# Fitting a helical minibinder to an EthD family reductase

How does a small protein grip a surface that is part oil and part acid? This site on an EthD family reductase from Arthrobacter mixes aromatic and aliphatic side chains with aspartate and glutamate. A binder has to cover the former without stranding the latter away from water. All structures and outcomes here come from computer prediction, and none is measured in an assay.

Target sequence: MYKLIFVTKRKAGLSQEEYFQHYAEVHFPLATAIPGLISYNQMPIVHGAWYGSDSFPDYDAVSEYTFESKEAADLAYASPEGIALNEDTGEFIDWDTVLTIPVEVNQSHTAAKHWVKNRVHQE

Starting binder, 76 residues: MSEVEQARAELKRLIERLRELVREFSRRDSHHRIIANHGLYLASIEQIVEGQSDDLAHLRAGVSFLRKYVRFAESQ

Co-folded model of the target and the binder:
């Protein structure tokens, strides 16, 4: 599994409200249309001093895209849908400051609720 | 030259232009954020050219996007 993590700030001249509205209403449908996408998350950054530093840049959100492989991601971003997605990024995201972090998934765990296991066995 | 060949040629020119701009930024400021951020956009567009796509609408979408990004980079 291969993930692209984007850390983004709003484009100069936008309020946070305008940024998150565009993110949810315009960018989200464009993102979910790209081929080979396994999962996609829009994650507004939660700011607070308990994280041990207020030096974390004044960023607004983290996006997480998951693909089967790097090759699948490259094909997705080369597609017409991927081009449209990247073009929309320029409408509301500060291109100068975007952080793009490619990662691999070594191990993954999703906790299942214990009552769900009992239901699965009955099916 | 066909419209497909014209679009493909324009896309190649824009790729080379962006690479030139990145080299200029590297000489002026090795930590410039354009250097850090451009690689995904170049890689995705290069896949279209390397794959020798004949889809005119796809090639034109790539040209349109890369023109906007090159103009952004030139303004930095």
């Amino acid at each position: 599994m291969y993930k692209l993590i984007f850390v983004t700030k709003r484009k100069a001249g936008l309020s946070q409200e305008e940024y998150f509205q565009h993110y949810a209403e315009v960018h989200f449908p464009l993102a979910t249309a790209i081929p080979g996408l396994i999962s996609y998350n829009q994650m507004p950054i939660v700011h607070g001093a308990w994280y041990g530093s207020d030096s974390f840049p004044d960023y607004d959100a983290v996006s997480e895209y998951t693909f089967e492989s790097k090759e699948a991601a490259d094909l997705a971003y080369a597609s017409p849908e991927g081009i449209a997605l990247n073009e929309d990024t320029g409408e509301f995201i500060d291109w100068d400051t975007v952080l793009t972090i490619p990662v691999e998934v070594n191990q993954s765990h999703t906790a299942a609720k214990h009552w769900v296991k009992n239901r699965v066995h009955q099916e | 030259m066909s419209e497909v060949e014209q679009a493909r040629a324009e896309l190649k020119r824009l790729i080379e232009r962006l690479r030139e701009l990145v080299r200029e930024f590297s000489r002026r400021d090795s930590h410039h954020r354009i250097i850090a951020n451009h690689g995904l956009y170049l890689a995705s567009i290069e896949q279209i050219v390397e794959g020798q796509s004949d889809d005119l609408a796809h090639l034109r979408a790539g040209v349109s996007f890369l023109r906007k990004y090159v103009r952004f980079a030139e303004s930095q």

The binder presents its second and third helices to the target. Each mutant is made from, and compared with, the working design: the best so far, initially the starting binder. Residues belong to the binder unless marked as the target's.

## 1. Y69D/F72E

Q: Is Y69D/F72E expected to increase the binder's affinity?

A: No; a decrease is expected. On helix 3, Tyr69 and Phe72 both rest against target Trp95, and Phe72 also touches target Asp96. With acids in their place, the mutant has no reliable pose. Losing aromatic cover and bringing negative charge near an aspartate could both hurt, but the two changes cannot be separated.

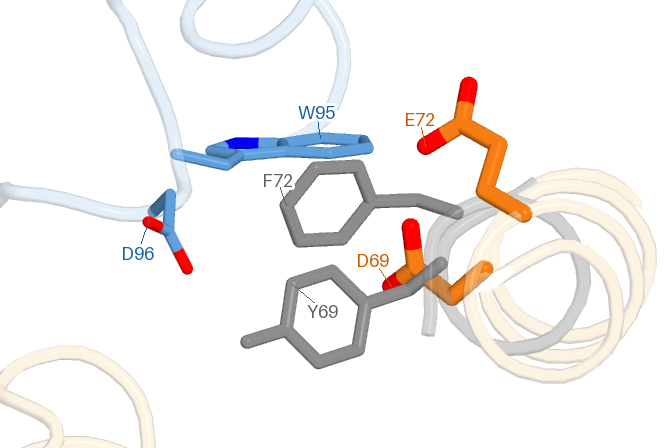
Y69D/F72E laid onto the earlier pose near target Trp95 and Asp96, with old side chains gray, new ones orange and target residues blue. Only one of the repeated predictions is pictured each time, with dashes for its possible hydrogen bonds; only those that persist from model to model count as bonds in the text.

## 2. S44V/H58E

Q: True or false: S44V/H58E would cost the binder some of its binding.

A: True, binding is predicted to weaken. Ser44 on helix 2 lies against target Tyr77. His58 on helix 3 hydrogen-bonds to the backbone of target Ala78 and touches target Ser79 and Pro80. The mutant's placement is uncertain. Valine may crowd the tyrosine, or glutamate may fail to replace histidine's hydrogen bond.

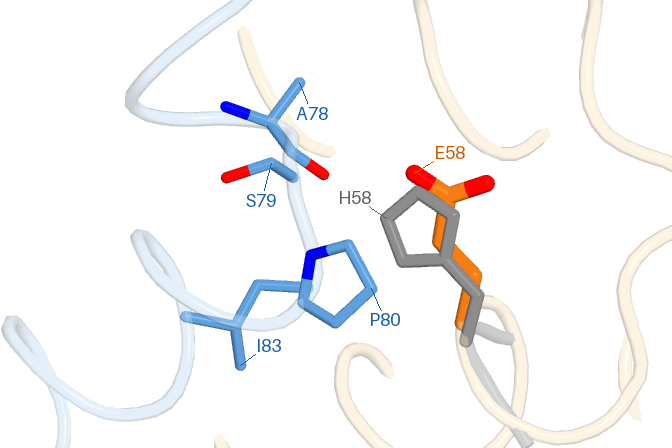
H58E laid onto the earlier pose, beside target Ala78, Ser79, Pro80 and Ile83.

## 3. F72Y

Q: Would F72Y make the binder better?

A: Probably not; it looks about the same. Tyrosine keeps the ring against target Trp95 and Asp96 and adds hydrogen bonds to the aspartate, including its backbone. Elsewhere, Lys68 gains a salt bridge with target Glu91, while Asn37 stops packing against target Val98. The new bonds may simply replace bonds to water. Phe72 stays.

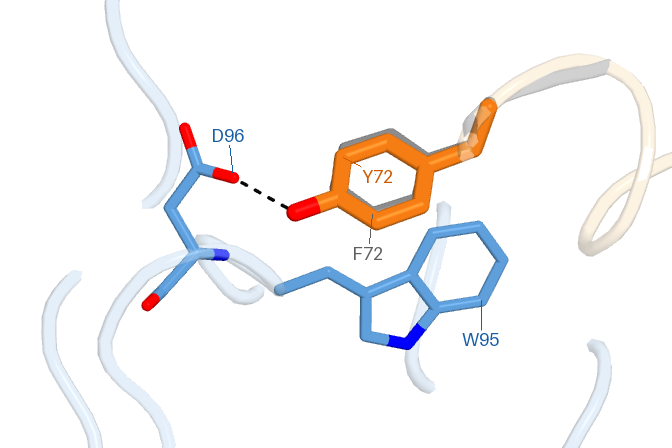
F72Y beside target Trp95 and Asp96.

## 4. A61W

Q: What does A61W do to complex formation?

A: Complex formation is predicted to be disfavoured. Ala61 on helix 3 sets its methyl group against target Ile83, whereas the tryptophan mutant cannot be placed with confidence. The likely explanation is that the helix passes too close to accommodate an indole ring.

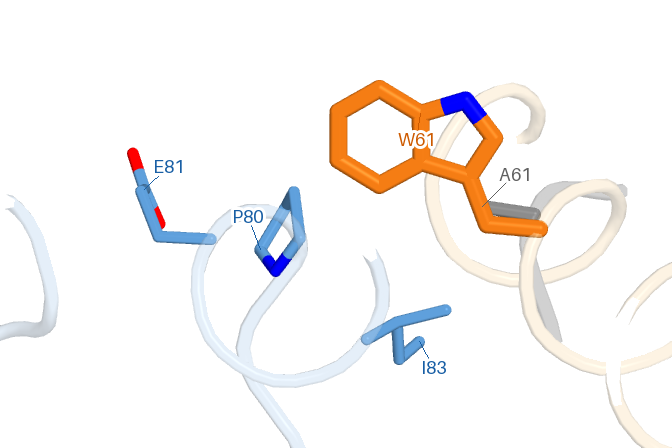
A61W laid onto the earlier pose, near target Pro80, Glu81 and Ile83.

## 5. G62L

Q: Should we expect G62L to raise affinity?

A: No; a drop is expected. Gly62, next along helix 3, only grazes target Ile83. Leucine might seem a natural partner for isoleucine, yet no dependable pose emerges. Glycine may be leaving room that the complex needs.

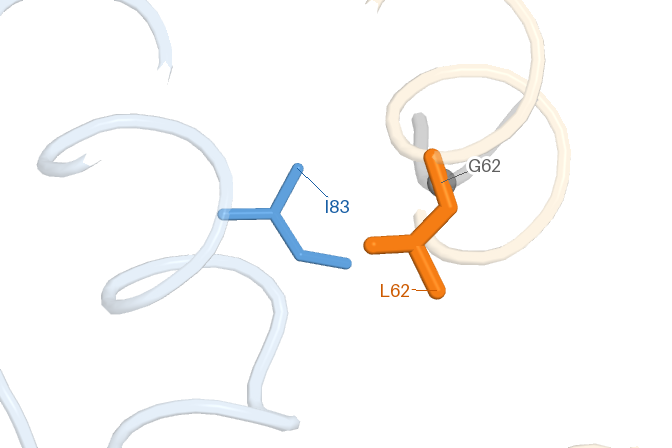
G62L laid onto the earlier pose, near target Ile83.

## 6. L66Y

Q: True or false: L66Y would weaken binding.

A: False; a large gain is predicted, and this mutant becomes the working design. Neither leucine nor tyrosine at this helix 3 position touches the target consistently, but helix 2 shifts its contacts. Arg33 trades target Asp96 for target Leu99, Ala36 meets target Thr100, and Tyr41 hydrogen-bonds to target Asn86. Asn37 loses its bonds to the backbone of target Trp95 and Val98. The effect is presumably indirect, perhaps through how the binder's helices sit together.

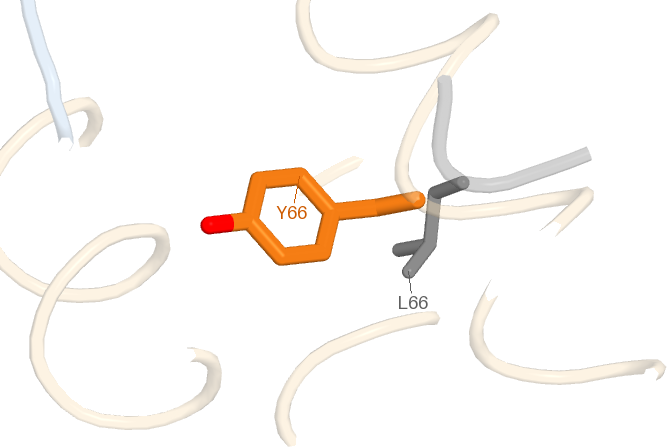
L66Y, with no target residue close enough to be drawn.

## 7. L40F

Q: Would L40F improve the binder?

A: Probably, yes. In the working design, Leu40 on helix 2 contacts target Leu4 and Phe6, both on a strand. Phenylalanine keeps these and also reaches target Tyr77 and Thr100, plausibly fitting this largely nonpolar patch better. Although Ala36 leaves target Thr100 and Tyr41 loses its hydrogen bond to target Asn86, Phe40 joins Tyr66 in the working design.

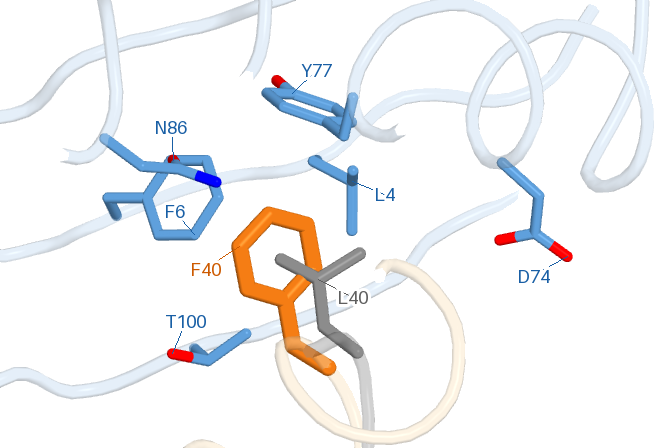
L40F among target Leu4, Phe6, Asp74, Tyr77, Asn86 and Thr100.

## 8. F40V

Q: How does F40V affect complex formation?

A: It is predicted to be essentially unaffected. Of the ring's partners, valine retains only target Leu4. Meanwhile Ala36 returns to target Thr100, and Arg33 hydrogen-bonds to the backbone of target Asp96. These may compensate, but filling space clearly cannot be the whole explanation for phenylalanine's advantage over leucine. Phe40 stays.

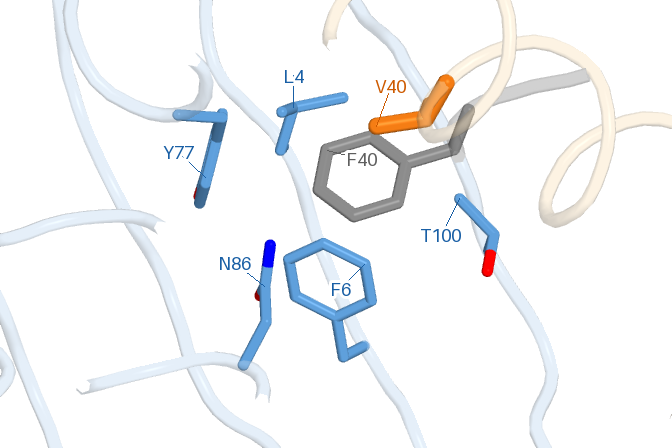
F40V among target Leu4, Phe6, Tyr77, Asn86 and Thr100.

## 9. F65Y

Q: Is F65Y expected to increase affinity?

A: No; a large decrease is expected. Phe65 on helix 3 nestles against target Asn86, Glu87 and Trp95. Tyrosine keeps the same partners, and Arg33 even gains a hydrogen bond to the backbone of target Asp96. The contacts do not explain the loss, though burying a hydroxyl without a partner is one possibility.

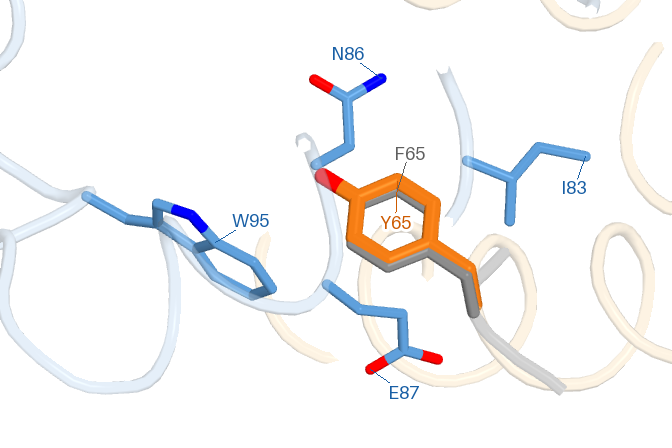
F65Y among target Ile83, Asn86, Glu87 and Trp95.

## 10. Y41W

Q: True or false: Y41W would cost some binding.

A: True, a loss is predicted. Either ring at this helix 2 position leans on target Asn86. With tryptophan, Asn37 regains a hydrogen bond to the backbone of target Val98, but Ser44 parts from target Tyr77. The larger ring may nudge the helix out of its seat.

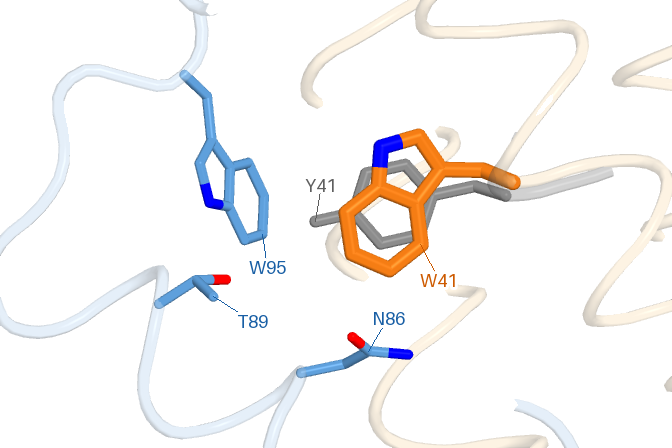
Y41W near target Asn86, Thr89 and Trp95.

## 11. Y69R

Q: Would Y69R make the binder better?

A: Probably not; it looks far worse. Tyr69 packs against target Trp95, and with arginine the binder's position becomes uncertain. Arginine can stack on tryptophan in principle, but this spot seems to prefer a neutral ring. That also fits the earlier mutant containing Y69D.

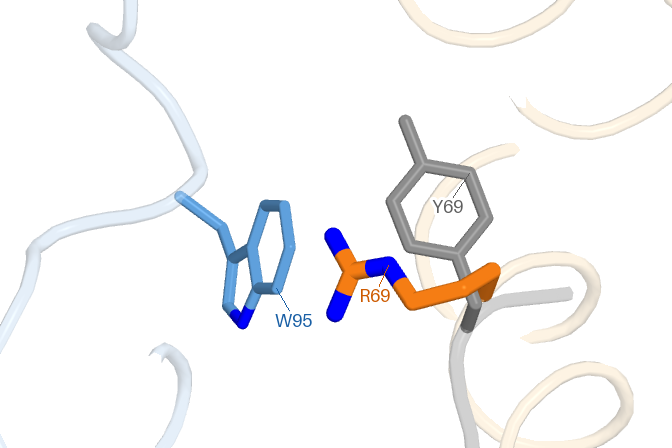
Y69R near target Trp95.

## 12. S44T/Y66W

Q: What does S44T/Y66W do to complex formation?

A: It is predicted to be strongly disfavoured, and the binder adopts a different pose. Ser44's contact with target Tyr77 disappears, as does the faint touch Tyr66 now has on target Asn86. Neither replacement contacts the target steadily. Threonine's branch or tryptophan's bulk could be responsible.

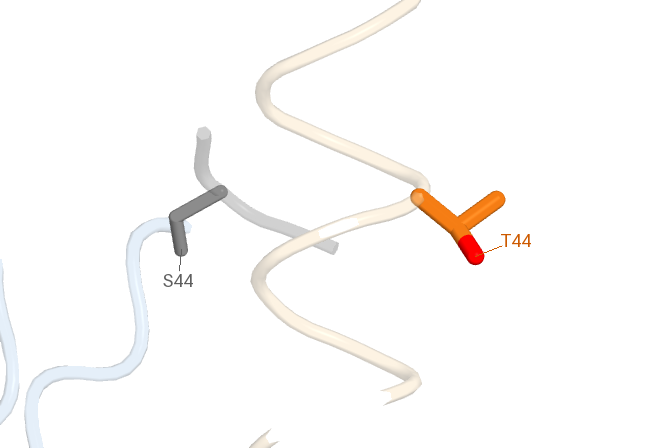
S44T with the old binder laid onto the new pose, and no target residue close enough to be drawn.

## 13. K68W/Q76K

Q: Is K68W/Q76K expected to raise affinity?

A: No; a steep fall is expected. On helix 3, Lys68's salt bridge with target Glu87 gives way to tryptophan packing against target Trp95. At loop position 76, a hydrogen bond to target Asp96 becomes a salt bridge. Arg33 and Asn37 gain contacts with the target's loop, while Gln47 leaves target Leu75 and Ala78. Abandoning target Glu87 may be costly, but neither change is tested alone.

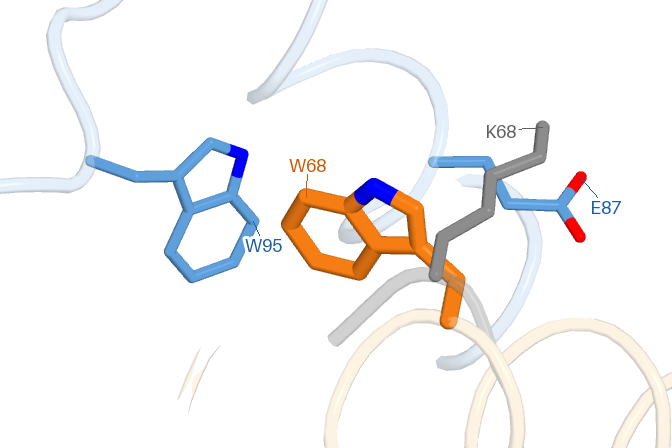
K68W near target Glu87 and Trp95.

## 14. S30P/S44A

Q: True or false: S30P/S44A would weaken binding.

A: False; binding is predicted to improve, and both changes enter the working design. Position 30, in a loop, has no lasting target contact before or after. Ala44 lies against target Tyr77, as serine does. Proline may stiffen the loop, and alanine favours a helix while offering the tyrosine a small nonpolar surface. Either or both could account for the gain.

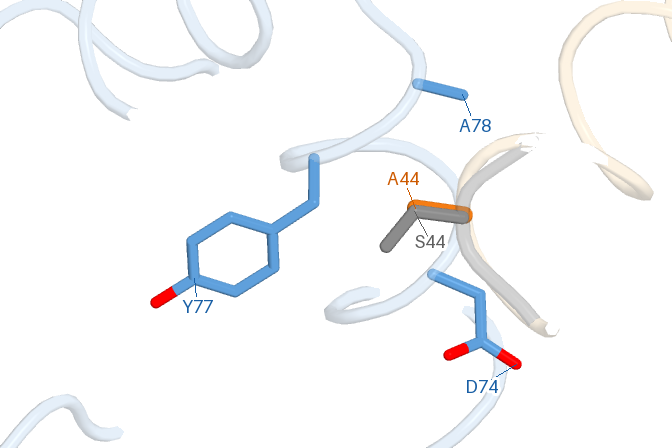
S44A beside target Asp74, Tyr77 and Ala78.

## 15. I34N

Q: Would I34N improve the binder?

A: Probably not; it looks unchanged. Ile34 on helix 2 rests on target Asp96, whereas asparagine merely brushes the target's loop from Trp95 to Val98. Arg33 gains a salt bridge and a backbone hydrogen bond with target Asp96, perhaps offsetting the lost packing. Ile34 stays.

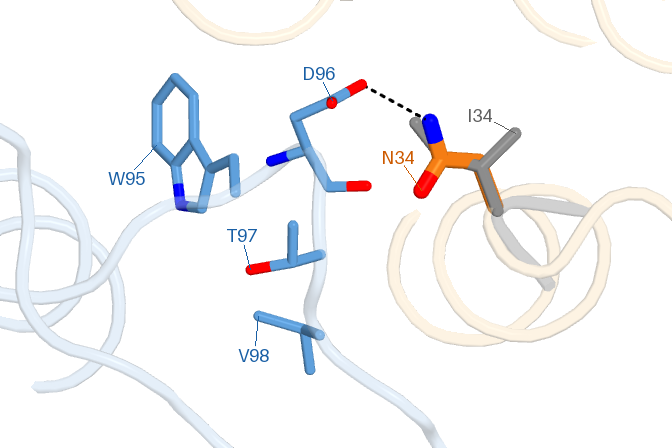
I34N beside target Trp95, Asp96, Thr97 and Val98.

## 16. F40E

Q: How does F40E affect complex formation?

A: It is predicted to be strongly disfavoured. Phe40 covers target Leu4, Phe6, Tyr77 and Thr100, and the glutamate mutant finds no convincing pose. Burying a carboxylate there would mean stripping away its water with little in return. Since valine is tolerated, nonpolar character seems to matter more than size.

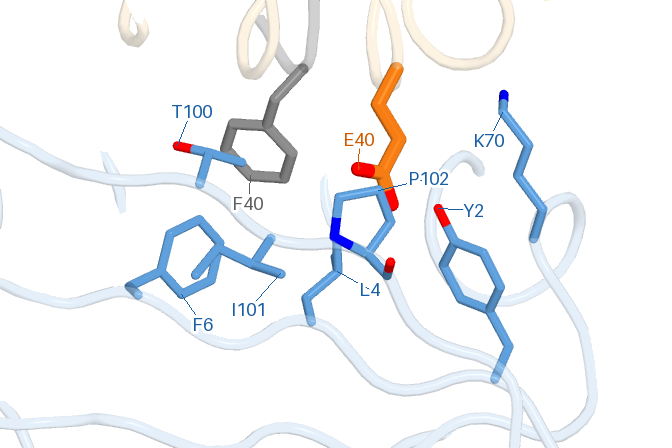
F40E laid onto the earlier pose, among target Tyr2, Leu4, Phe6, Lys70, Thr100, Ile101 and Pro102.

## 17. A43V/F72H

Q: Is A43V/F72H expected to increase affinity?

A: No; a decrease is expected. Ala43 on helix 2 just skims target Lys70 and Asp74, while valine presses on the aspartate. His72 keeps contact with target Trp95 but exchanges packing on target Asp96 for a hydrogen bond. Either a greasy group against an acid or a smaller, more polar ring against the tryptophan could explain the loss.

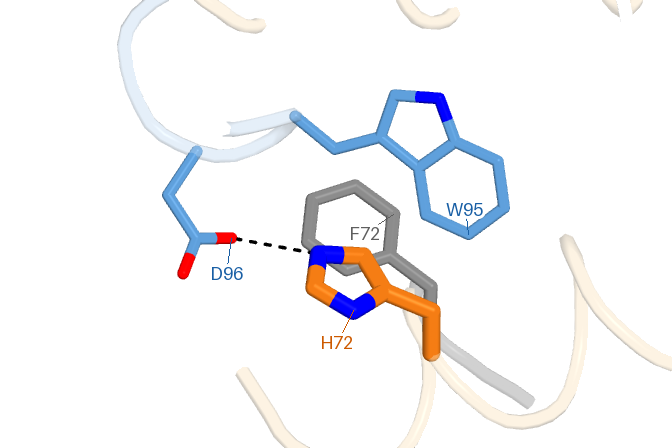
F72H beside target Trp95 and Asp96.

## 18. Q47R

Q: True or false: Q47R would cost some binding.

A: False; binding is predicted to be retained, without a clear gain. Gln47 on helix 2 lies along target Asp74, Leu75 and Ala78. Arginine loses the alanine contact and forms no salt bridge with the aspartate, so opposite charges in proximity do not guarantee a benefit. Gln47 stays.

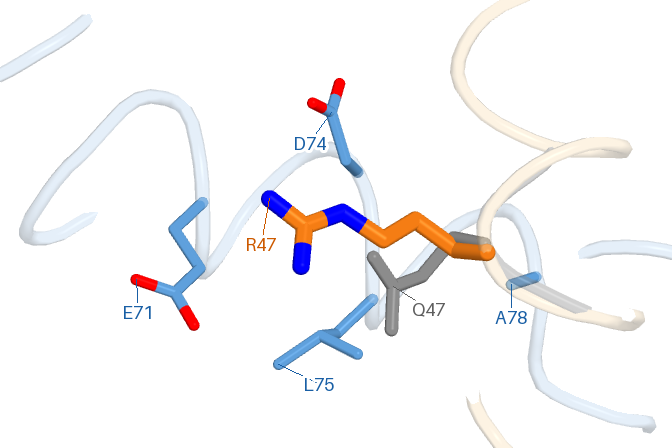
Q47R near target Glu71, Asp74, Leu75 and Ala78.

## 19. A61W/G62Y

Q: Would A61W/G62Y make the binder better?

A: Probably not; it looks far worse. Ala61 packs against target Ile83, with Gly62 in glancing contact, and putting rings at both positions leaves no trustworthy pose. Together with A61W and G62L individually, this suggests that helix 3 has little room here.

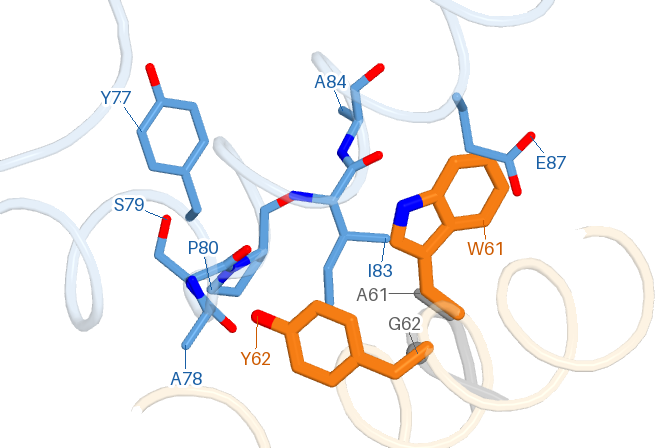
A61W/G62Y laid onto the earlier pose, near target Tyr77, Ala78, Ser79, Pro80, Ile83, Ala84 and Glu87.

## What this target wants

The best design carries S30P/L40F/S44A/L66Y. It is predicted to bind far better than the starting binder, with a confidently modelled interface.

Final sequence: MSEVEQARAELKRLIERLRELVREFSRRDPHHRIIANHGFYLAAIEQIVEGQSDDLAHLRAGVSFYRKYVRFAESQ

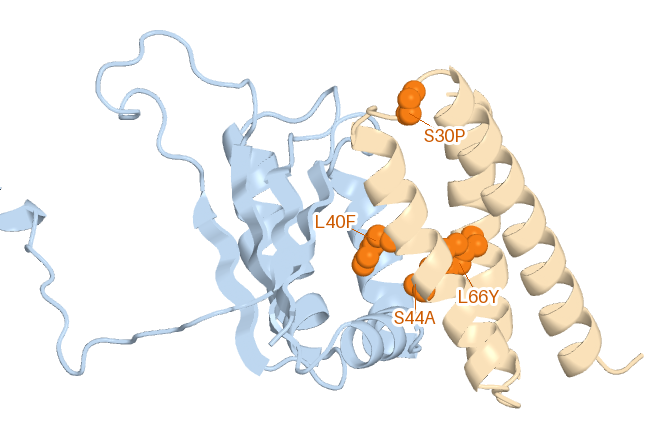
The whole final complex, with the target pale blue, the binder pale orange and the side chains that differ from the start as orange spheres.

On helix 2, the predictions favour a nonpolar residue at 40, facing target Leu4 and Phe6, with phenylalanine and valine performing similarly. They prefer tyrosine to tryptophan at 41, beside target Asn86, and are consistent with a small residue at 44, against target Tyr77. Positions 34 and 47 tolerate the polar replacements tried.

On helix 3, they favour small residues at 61 and 62 by target Ile83, and rings around target Trp95: phenylalanine at 65, tyrosine at 69, and either at 72. His58 and Lys68 supply polar links to target Ala78 and Glu87, though their value is never isolated. Tyr66 brings a large predicted gain with little direct contact, and Pro30 helps, if at all, indirectly.

The predictions argue against an acid at 40, charge at 69, a hydroxyl on the ring at 65, and bulk at 61 or 62.